Designing a minibinder against peptide deformylase

The surface covered by this binder, on peptide deformylase from Chloroflexota, includes an acidic loop, several strands with exposed hydrophobic side chains, and the end of a helix. The binder has 66 residues and lays two helices across these features.

Target sequence: MAILEMRILPDPILRRKAIKIAKITPQLKKLVENMVETMRDQSGVGLAANQVGSLQKVAVIETPDMEEPMVLINPEIMKTEGERQVIEGCLSVPGWRGTVNRSEKVRVKAMGLDGKTYRLNAEDLLAQALEHEIDHLNGILYIDHLANHESLWKISEHAEEDDEFEDEDDEAEEPADSAAAEVSATSSED

Starting binder: SREALREAFRRFIRQLFFFFEQLRQIMRRGPDDEAGRRFARQLIEEMVQFIKAFLRRLRREERRQQ

Modelled complex:
Amino acid sequence: MAILEMRILPDPILRRKAIKIAKITPQLKKLVENMVETMRDQSGVGLAANQVGSLQKVAVIETPDMEEPMVLINPEIMKTEGERQVIEGCLSVPGWRGTVNRSEKVRVKAMGLDGKTYRLNAEDLLAQALEHEIDHLNGILYIDHLANHESLWKISEHAEEDDEFEDEDDEAEEPADSAAAEVSATSSED
Amino acid sequence: SREALREAFRRFIRQLFFFFEQLRQIMRRGPDDEAGRRFARQLIEEMVQFIKAFLRRLRREERRQQ
Repeated sequence: MAILEMRILPDPILRRKAIKIAKITPQLKKLVENMVETMRDQSGVGLAANQVGSLQKVAVIETPDMEEPMVLINPEIMKTEGERQVIEGCLSVPGWRGTVNRSEKVRVKAMGLDGKTYRLNAEDLLAQALEHEIDHLNGILYIDHLANHESLWKISEHAEEDDEFEDEDDEAEEPADSAAAEVSATSSED
Repeated sequence: SREALREAFRRFIRQLFFFFEQLRQIMRRGPDDEAGRRFARQLIEEMVQFIKAFLRRLRREERRQQ
């Protein structure tokens, strides 16, 4: 198992559409395994493959009520119902959160690692996570759905751009997760 | 398994710490920040949903042991 490199803005891979997966290979299973470990390492509830440098149409989701990660191969939103405003963050947009418009309920079709197609109806956190991750696979980021221009908020008030927080020791920030309503890491020292 | 549940609990706790820190930062803006109050309300609702989700996991685990 390996922790994969997180791709962040302005990396152009985040705007690419993922390529539909035709066949479930050992390499795909390994990618999924590494994506789950990367998601968990970053305290996220979801991760899309292009966030880790792969253009394969696959995502993983693990909400707190799940006993094991959900694997979504070639996921597709079949239906949406309702609209609500929620707070989101993204591991690929570190240090920020925003209020975005999302559906209240979604119906999704996807394939699992067993090659079988499944369908699910989701609401609440899972619905939000599904829309967020499927957007990634279409090159769409949560900032494309901001309720208004003032809906984007910086997580740390001491945004010390010159702090060199990547110096390797003095703090651990947990960046915003790629999934719904998740906060980026508490990256600030106060 | 019990180890899997312990790992899930640790992840859940880390996620809760992220929620609390963001709430603290919003509260520093003071009472006149309408955008901050909206963020705080939304954040609290997401925290509640997050907690409810984990509690459902715990209830399932408890039933299996009985």

Every structure and outcome here comes from calculation, and no affinity has been measured. Each trial makes substitutions in the running best, initially the starting binder, and is compared with it.

1. Q: The binder's A53, in helix 2, rests against the target's P64 and D65. What does A53I do? A: Computed binding goes down sharply, and the starting design stays. The variant cannot be placed reliably, so its contacts are unknown. Isoleucine branches right beside the backbone, which may be awkward in a helix lying so close to the target's loop.

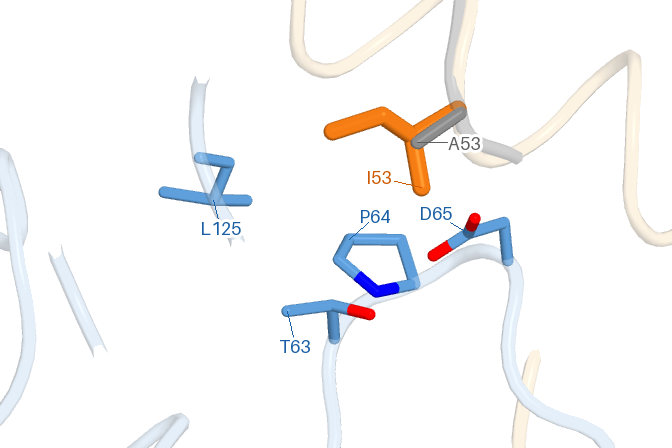
A53I, overlaid on the earlier pose near the target's P64 and D65, with the old side chain gray, the new one orange and target residues blue. Here and below, any dashes link polar atoms that lie close in one sampled model; only those that persist from model to model count as bonds in the text.

2. Q: The binder's L43, in helix 2, lies against the target's I87. How does L43H fare? A: The calculation finds little difference, and the running best is unchanged. Histidine still meets I87, while in a shifted pose the binder's Q15 reaches the target's S43. This contact seems to tolerate a more polar side chain.

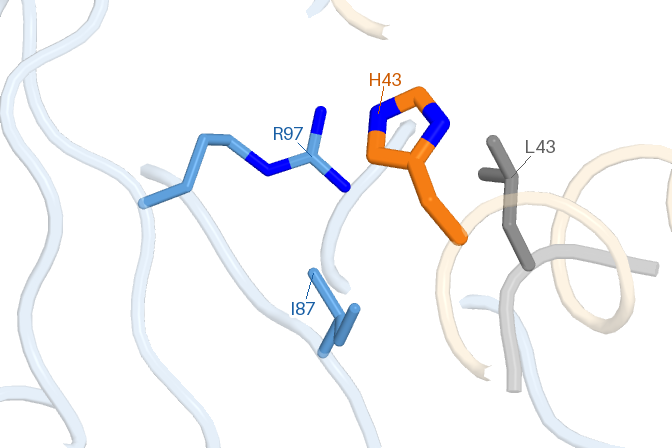
L43H beside the target's I87 and R97.

3. Q: The binder's R29, in helix 1, touches the target's W153, and its F39, in helix 2, touches both W153 and I87. What follows from R29V/F39L? A: The pair is expected to hurt and is dropped. No dependable pose emerges. Two smaller side chains may leave the tryptophan poorly covered, but neither substitution can be blamed separately.

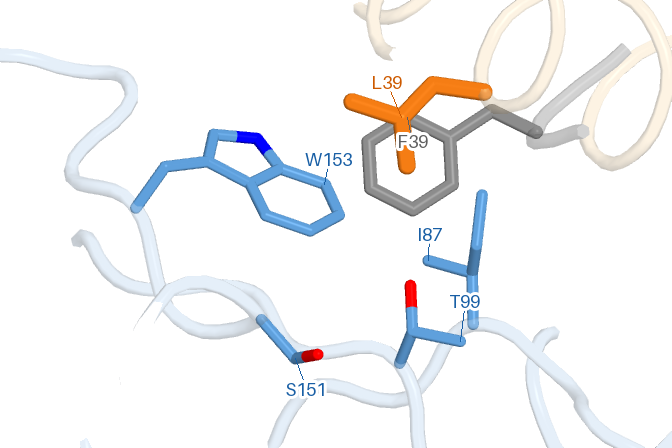
F39L with the target's I87, T99 and W153.

4. Q: The binder's E46, in helix 2, only grazes the target's V86 and Q128. What happens with E46Q? A: The modelled interface improves greatly, making this the running best. The pose shifts, and Q46 lies against the target's I87 and hydrogen-bonds to its backbone. Glutamine keeps glutamate's shape but loses the charge and gains a hydrogen-bond donor, which probably lets it settle against the strand at a lower cost in shed water.

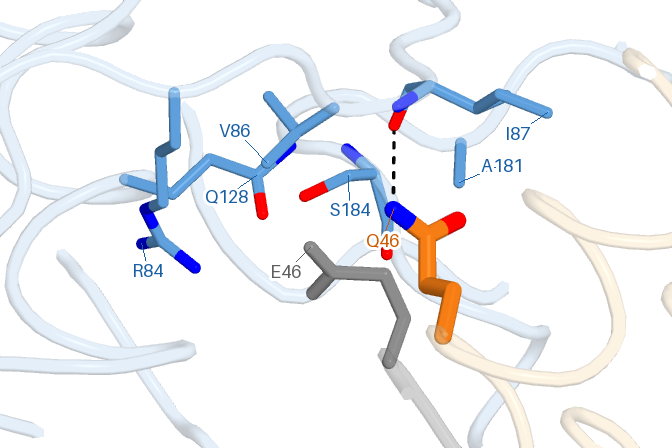
E46Q near the target's V86, I87 and Q128.

5. Q: The binder's L43 touches the target's I87, while its R57, in helix 2, lies along the target's D65 and E67 and hydrogen-bonds to the backbone of M66. What about L43F/R57K? A: The calculation disfavors the pair, and it is set aside. F43 still meets I87, and K57 keeps D65 and M66 but leaves E67. The pose shifts, and the binder's Q42 trades its hydrogen bond with the target's T99 for one to the backbone of Q85. The larger ring might drive this rearrangement, though the trial cannot separate the two substitutions.

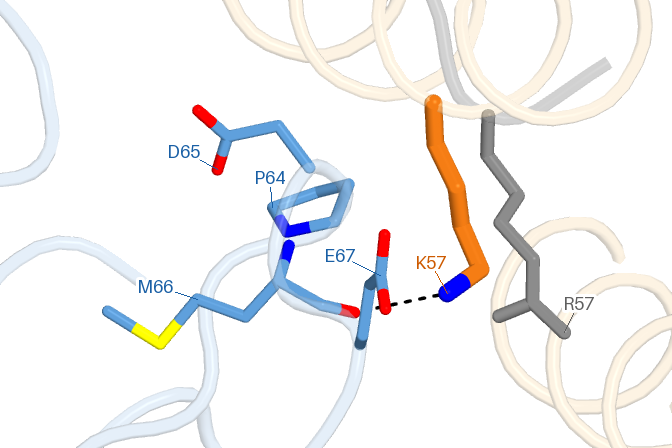
R57K along the target's D65, M66 and E67.

6. Q: In helix 1, the binder's R11 forms a salt bridge with the target's E62 while lying against the like-charged R40. The binder's Q15 skims the target's V45, P64 and A185. How does R11N/Q15K fare? A: Computed binding falls steeply, with no trustworthy pose, and the pair is discarded. Asparagine cannot make the salt bridge, and lysine brings a charge toward largely nonpolar neighbours. Either could be responsible.

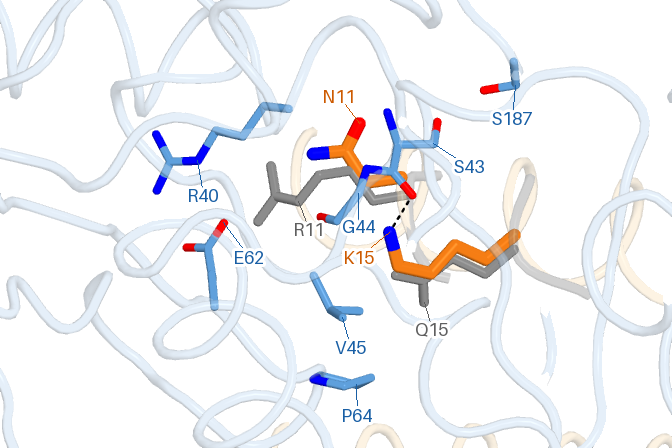
R11N/Q15K near the target's R40, S43, V45 and E62.

7. Q: The binder's F19, in helix 1, just brushes the target's S184, while its F50, in helix 2, sits against V45, P64, L125 and S184. What does F19H/F50S do? A: The modelled interface deteriorates, so the running best stands. H19 hardly reaches the target's R97, and S50 has only faint contact with P64 and L125. The binder's Q15 and Q22 pick up the target's S43 and I155, respectively. A small polar serine probably serves the hydrophobic patch poorly, although histidine may contribute.

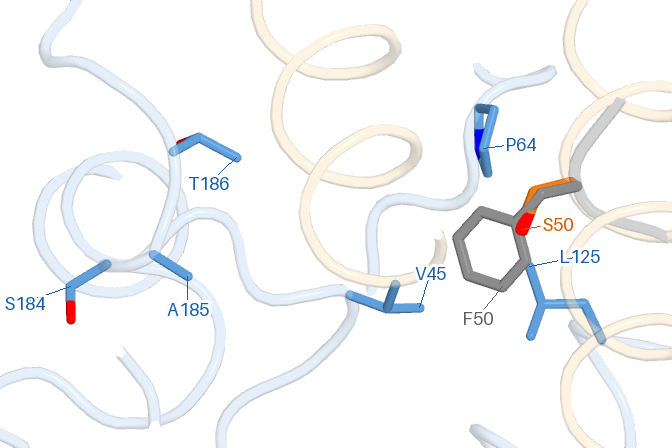
F50S facing the target's V45, P64, L125 and S184.

8. Q: Take the same binder residues, F19 by the target's S184 and F50 on the patch around P64. What about F19N/F50M? A: Computed binding holds about level, and the pair is not adopted. The pose shifts, N19 grazes the target's R97, and M50 only brushes P64 and L125. These contacts resemble those of trial 7, so they do not explain the difference. Methionine may preserve useful hydrophobic bulk, but position 19 differs too.

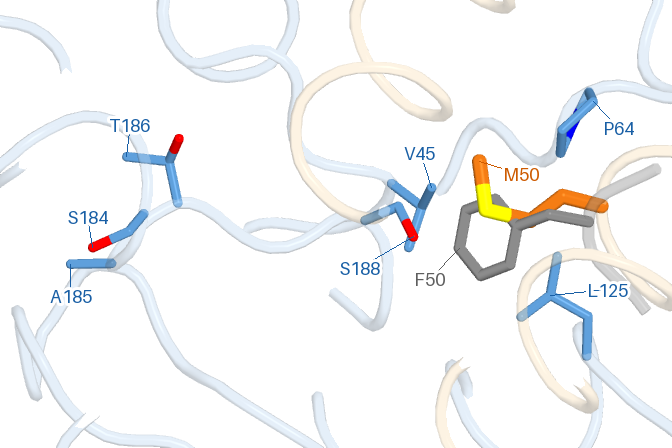
F50M facing the target's V45, P64 and L125.

9. Q: The binder's F17 and E21, both in helix 1, have no persistent contact with the target. What comes of F17R/E21R? A: The calculation favors the pair, which joins Q46 in the running best. In a shifted pose, R21 lies against the target's A159 and R17 grazes D170. This stretch of the target is rich in aspartate and glutamate, so replacing a negative charge and adding positive ones plausibly improves general electrostatic attraction. The credit belongs to the pair.

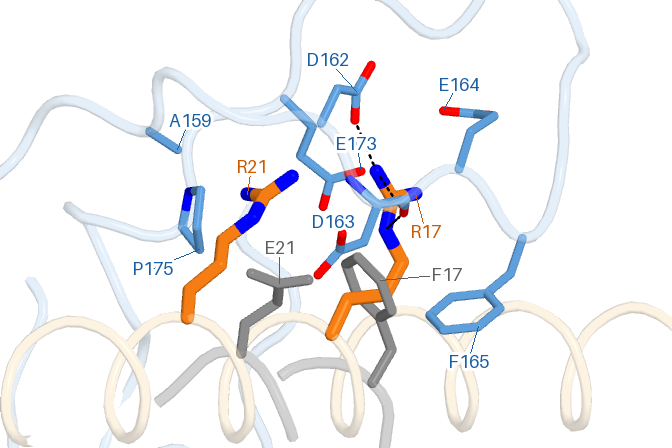
F17R/E21R near the target's A159, D162, D163 and E164.

10. Q: The binder's F18, in helix 1, lies against the target's R97, P175 and V183. What is the effect of F18L? A: The prediction scarcely changes, and F18 stays. Leucine makes no lasting target contact, and as the pose shifts, the binder's R24 loses a salt bridge to the target's D163. The contacts do not explain why these losses cost so little.

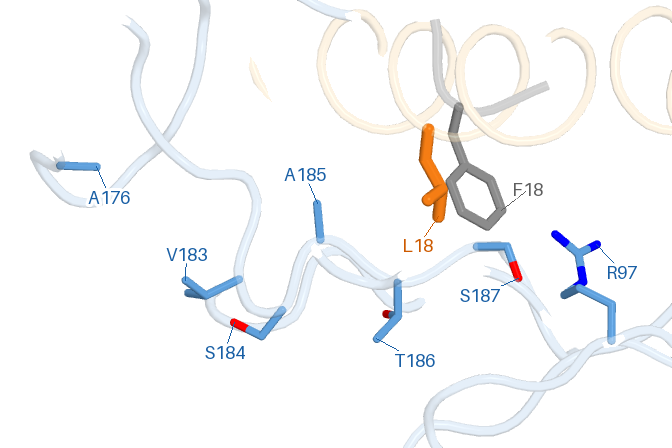
F18L with the target's R97, V183 and S184.

11. Q: The binder's A53 still rests on the target's P64 and D65. How does A53Q fare? A: It is expected to hurt and is not kept. Glutamine retains both contacts, reaches the target's L125 and hydrogen-bonds to T63, while the shifted pose loses the bridge from the binder's R24 to the target's D163. Burying a polar amide beside proline and leucine may cost more than the hydrogen bond repays.

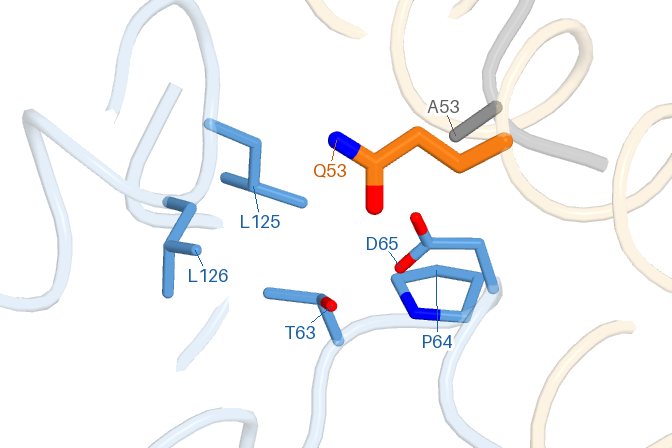
A53Q among the target's T63, P64, D65 and L125.

12. Q: The binder's Q42, in helix 2, touches the target's I87 and hydrogen-bonds to T99. What does Q42L do? A: The modelled interface is about as good as before, and Q42 remains. Leucine lies against both residues. With a shift in pose, the binder's R21 gains a salt bridge to the target's D163, and the binder's F39 meets the target's G98. These gains may offset the lost hydrogen bond.

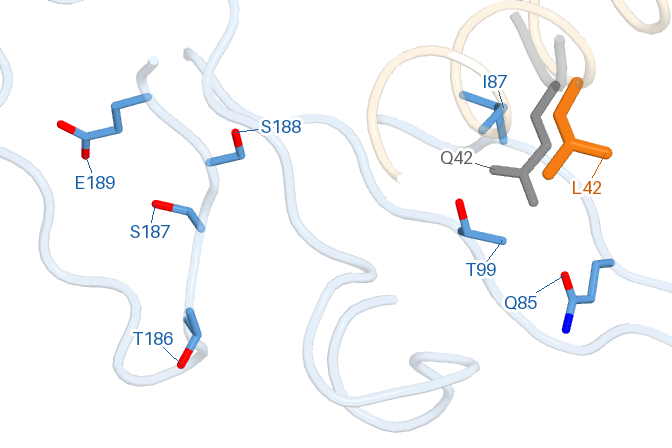
Q42L beside the target's Q85, I87 and T99.

13. Q: The binder's F39 now touches the target's I87, R97 and W153, and its A53 touches P64 and D65. What follows from F39I/A53L? A: Computed binding goes up, and both substitutions enter the running best. I39 keeps only W153, while L53 adds the target's L125 to its contacts. The pose shifts, and the binder's Q15 hydrogen-bonds to the backbone of the target's S43. The binder's R24, R29 and Q42 lose their links to the target's D163, W153 and T99, respectively. Leucine may fill the site without glutamine's polarity or isoleucine's branch near the backbone, but its effect is not isolated from that of F39I.

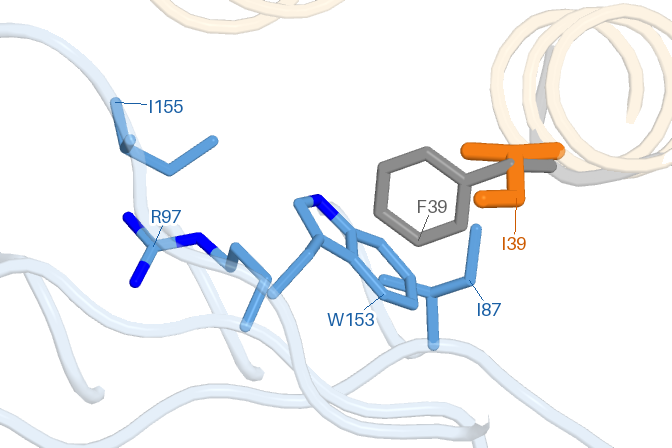
F39I near the target's I87, R97 and W153.

14. Q: The binder's Q49, in helix 2, lies against the target's D124 and hydrogen-bonds to it. What happens with Q49M? A: The modelled interface deteriorates badly, so Q49 is retained. The binder adopts a different pose, with M49 on the target's V45, P64 and L125. Methionine cannot replace the hydrogen bond, which may help hold the helix in position, and the hydrophobic patch may draw it elsewhere.

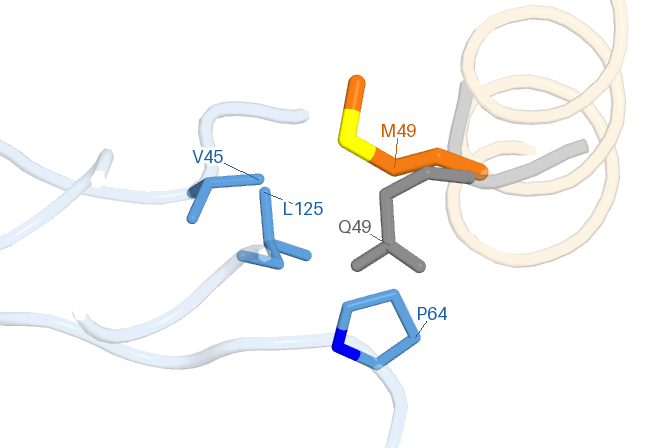
Q49M, with the old binder overlaid on the new pose, near the target's V45, P64 and L125.

15. Q: The binder's R57 runs along the target's D65 and E67 and hydrogen-bonds to the backbone of M66. What does R57K do alone? A: The calculation has no clear preference, and R57 stays. In a shifted pose, lysine keeps only the backbone hydrogen bond, which together with its charge may suffice. This points toward L43F, or the combination, as the trouble in trial 5, though the surrounding design has since changed.

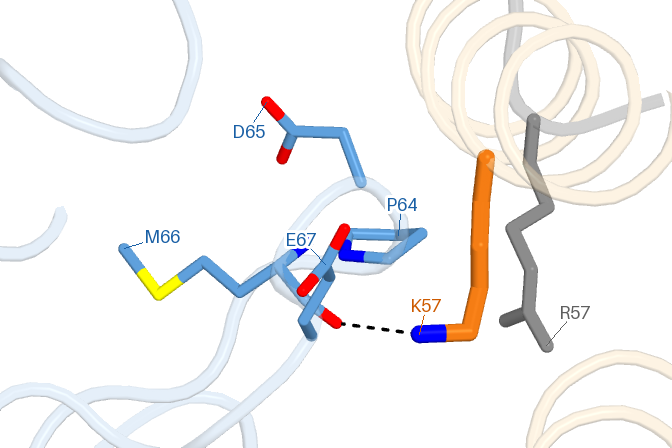
R57K beside the target's P64, D65, M66 and E67.

16. Q: The binder's F18 touches the target's R97 and P175, and its Q42 touches I87. How does F18E/Q42L fare? A: The pair is strongly disfavored by the calculation, gives no reliable pose and is dropped. Since Q42L and F18L were each tolerated in an earlier design, suspicion falls on the new negative charge. Glutamate may be repelled by the target's acidic tail despite the nearby R97.

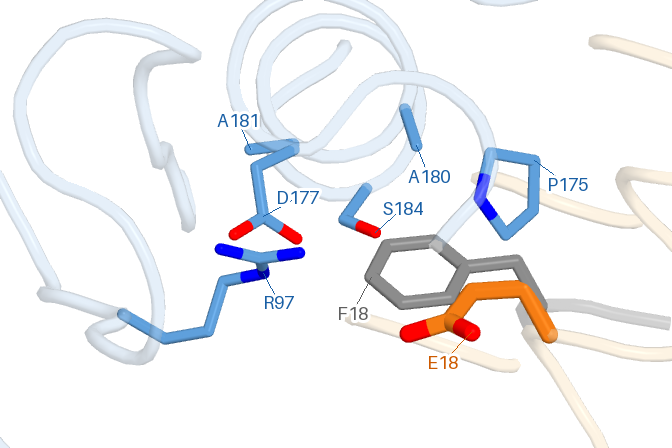
F18E, overlaid on the earlier pose, near the target's R97, P175 and D177.

17. Q: The binder's Q46 hydrogen-bonds to the backbone of the target's I87 and touches I87, S184 and A185. The binder's R56, in helix 2, forms a salt bridge with the target's D65. What about Q46M/R56N? A: Computed binding drops a long way, and the running best is kept. No pose can be trusted. The new side chains can reproduce neither polar interaction, and trial 4 suggests that losing Q46 matters, but the share due to R56N is unknown.

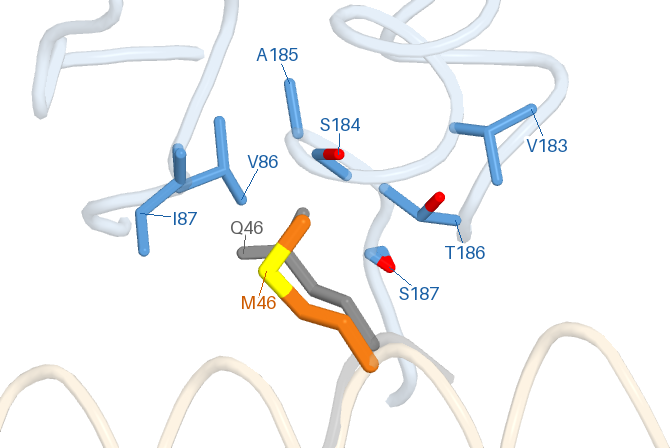
Q46M, overlaid on the earlier pose, near the target's V86, I87, S184 and A185.

18. Q: The binder's F50 now sits on the target's P64 and V183. What does F50M do alone? A: Computed binding is essentially unchanged, and F50 stays. Methionine keeps P64. As the pose shifts, the binder's F12 also reaches the target's P64, and the binder's F18 leaves the target's P175. In line with trial 8, an aromatic ring seems unnecessary at position 50.

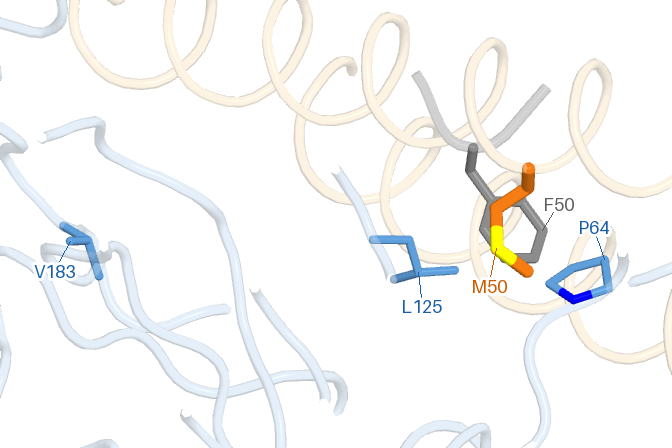
F50M with the target's P64, L125 and V183.

The best design overall comes from trial 13 and carries F17R/E21R/F39I/E46Q/A53L. Its interface is predicted with confidence, and its computed binding is far better than that of the start.

Final binder: SREALREAFRRFIRQLRFFFRQLRQIMRRGPDDEAGRRIARQLIEQMVQFIKLFLRRLRREERRQQ

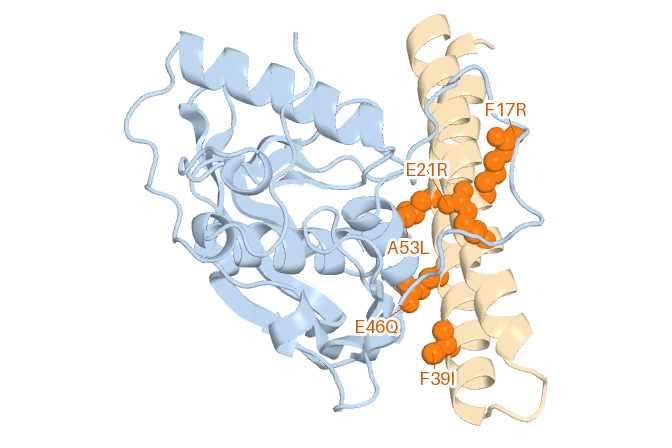
The final complex, with the target pale blue, the binder pale orange and the side chains that differ from the start as orange spheres.

What, then, does this target want? The predictions favor glutamine at two positions in the binder's helix 2: Q46, bonded to the backbone of the target's I87, and Q49, bonded to the target's D124. These have the clearest support from single substitutions. They also favor hydrophobic side chains around the target's P64, with phenylalanine or methionine at binder position 50 and leucine at 53, the latter tested together with isoleucine at 39 against the target's W153. Binder positions 42 and 43, beside the target's I87, allow some variation.

Around this core, the predictions favor positive charge. The binder's R17 and R21 help as a pair near the acidic tail, and its R56, R57, R60 and R64 line the target's D65 to E67 loop, with lysine acceptable at 57. The binder's R11 pairs with the target's E62, though its separate value is untested.

The calculation disfavors glutamate at binder position 46, methionine at 49, and isoleucine or glutamine at 53. On the weaker evidence of paired substitutions, it also advises against glutamate at 18, phenylalanine at 43, serine at 50, and giving up the salt bridges at 11 and 56.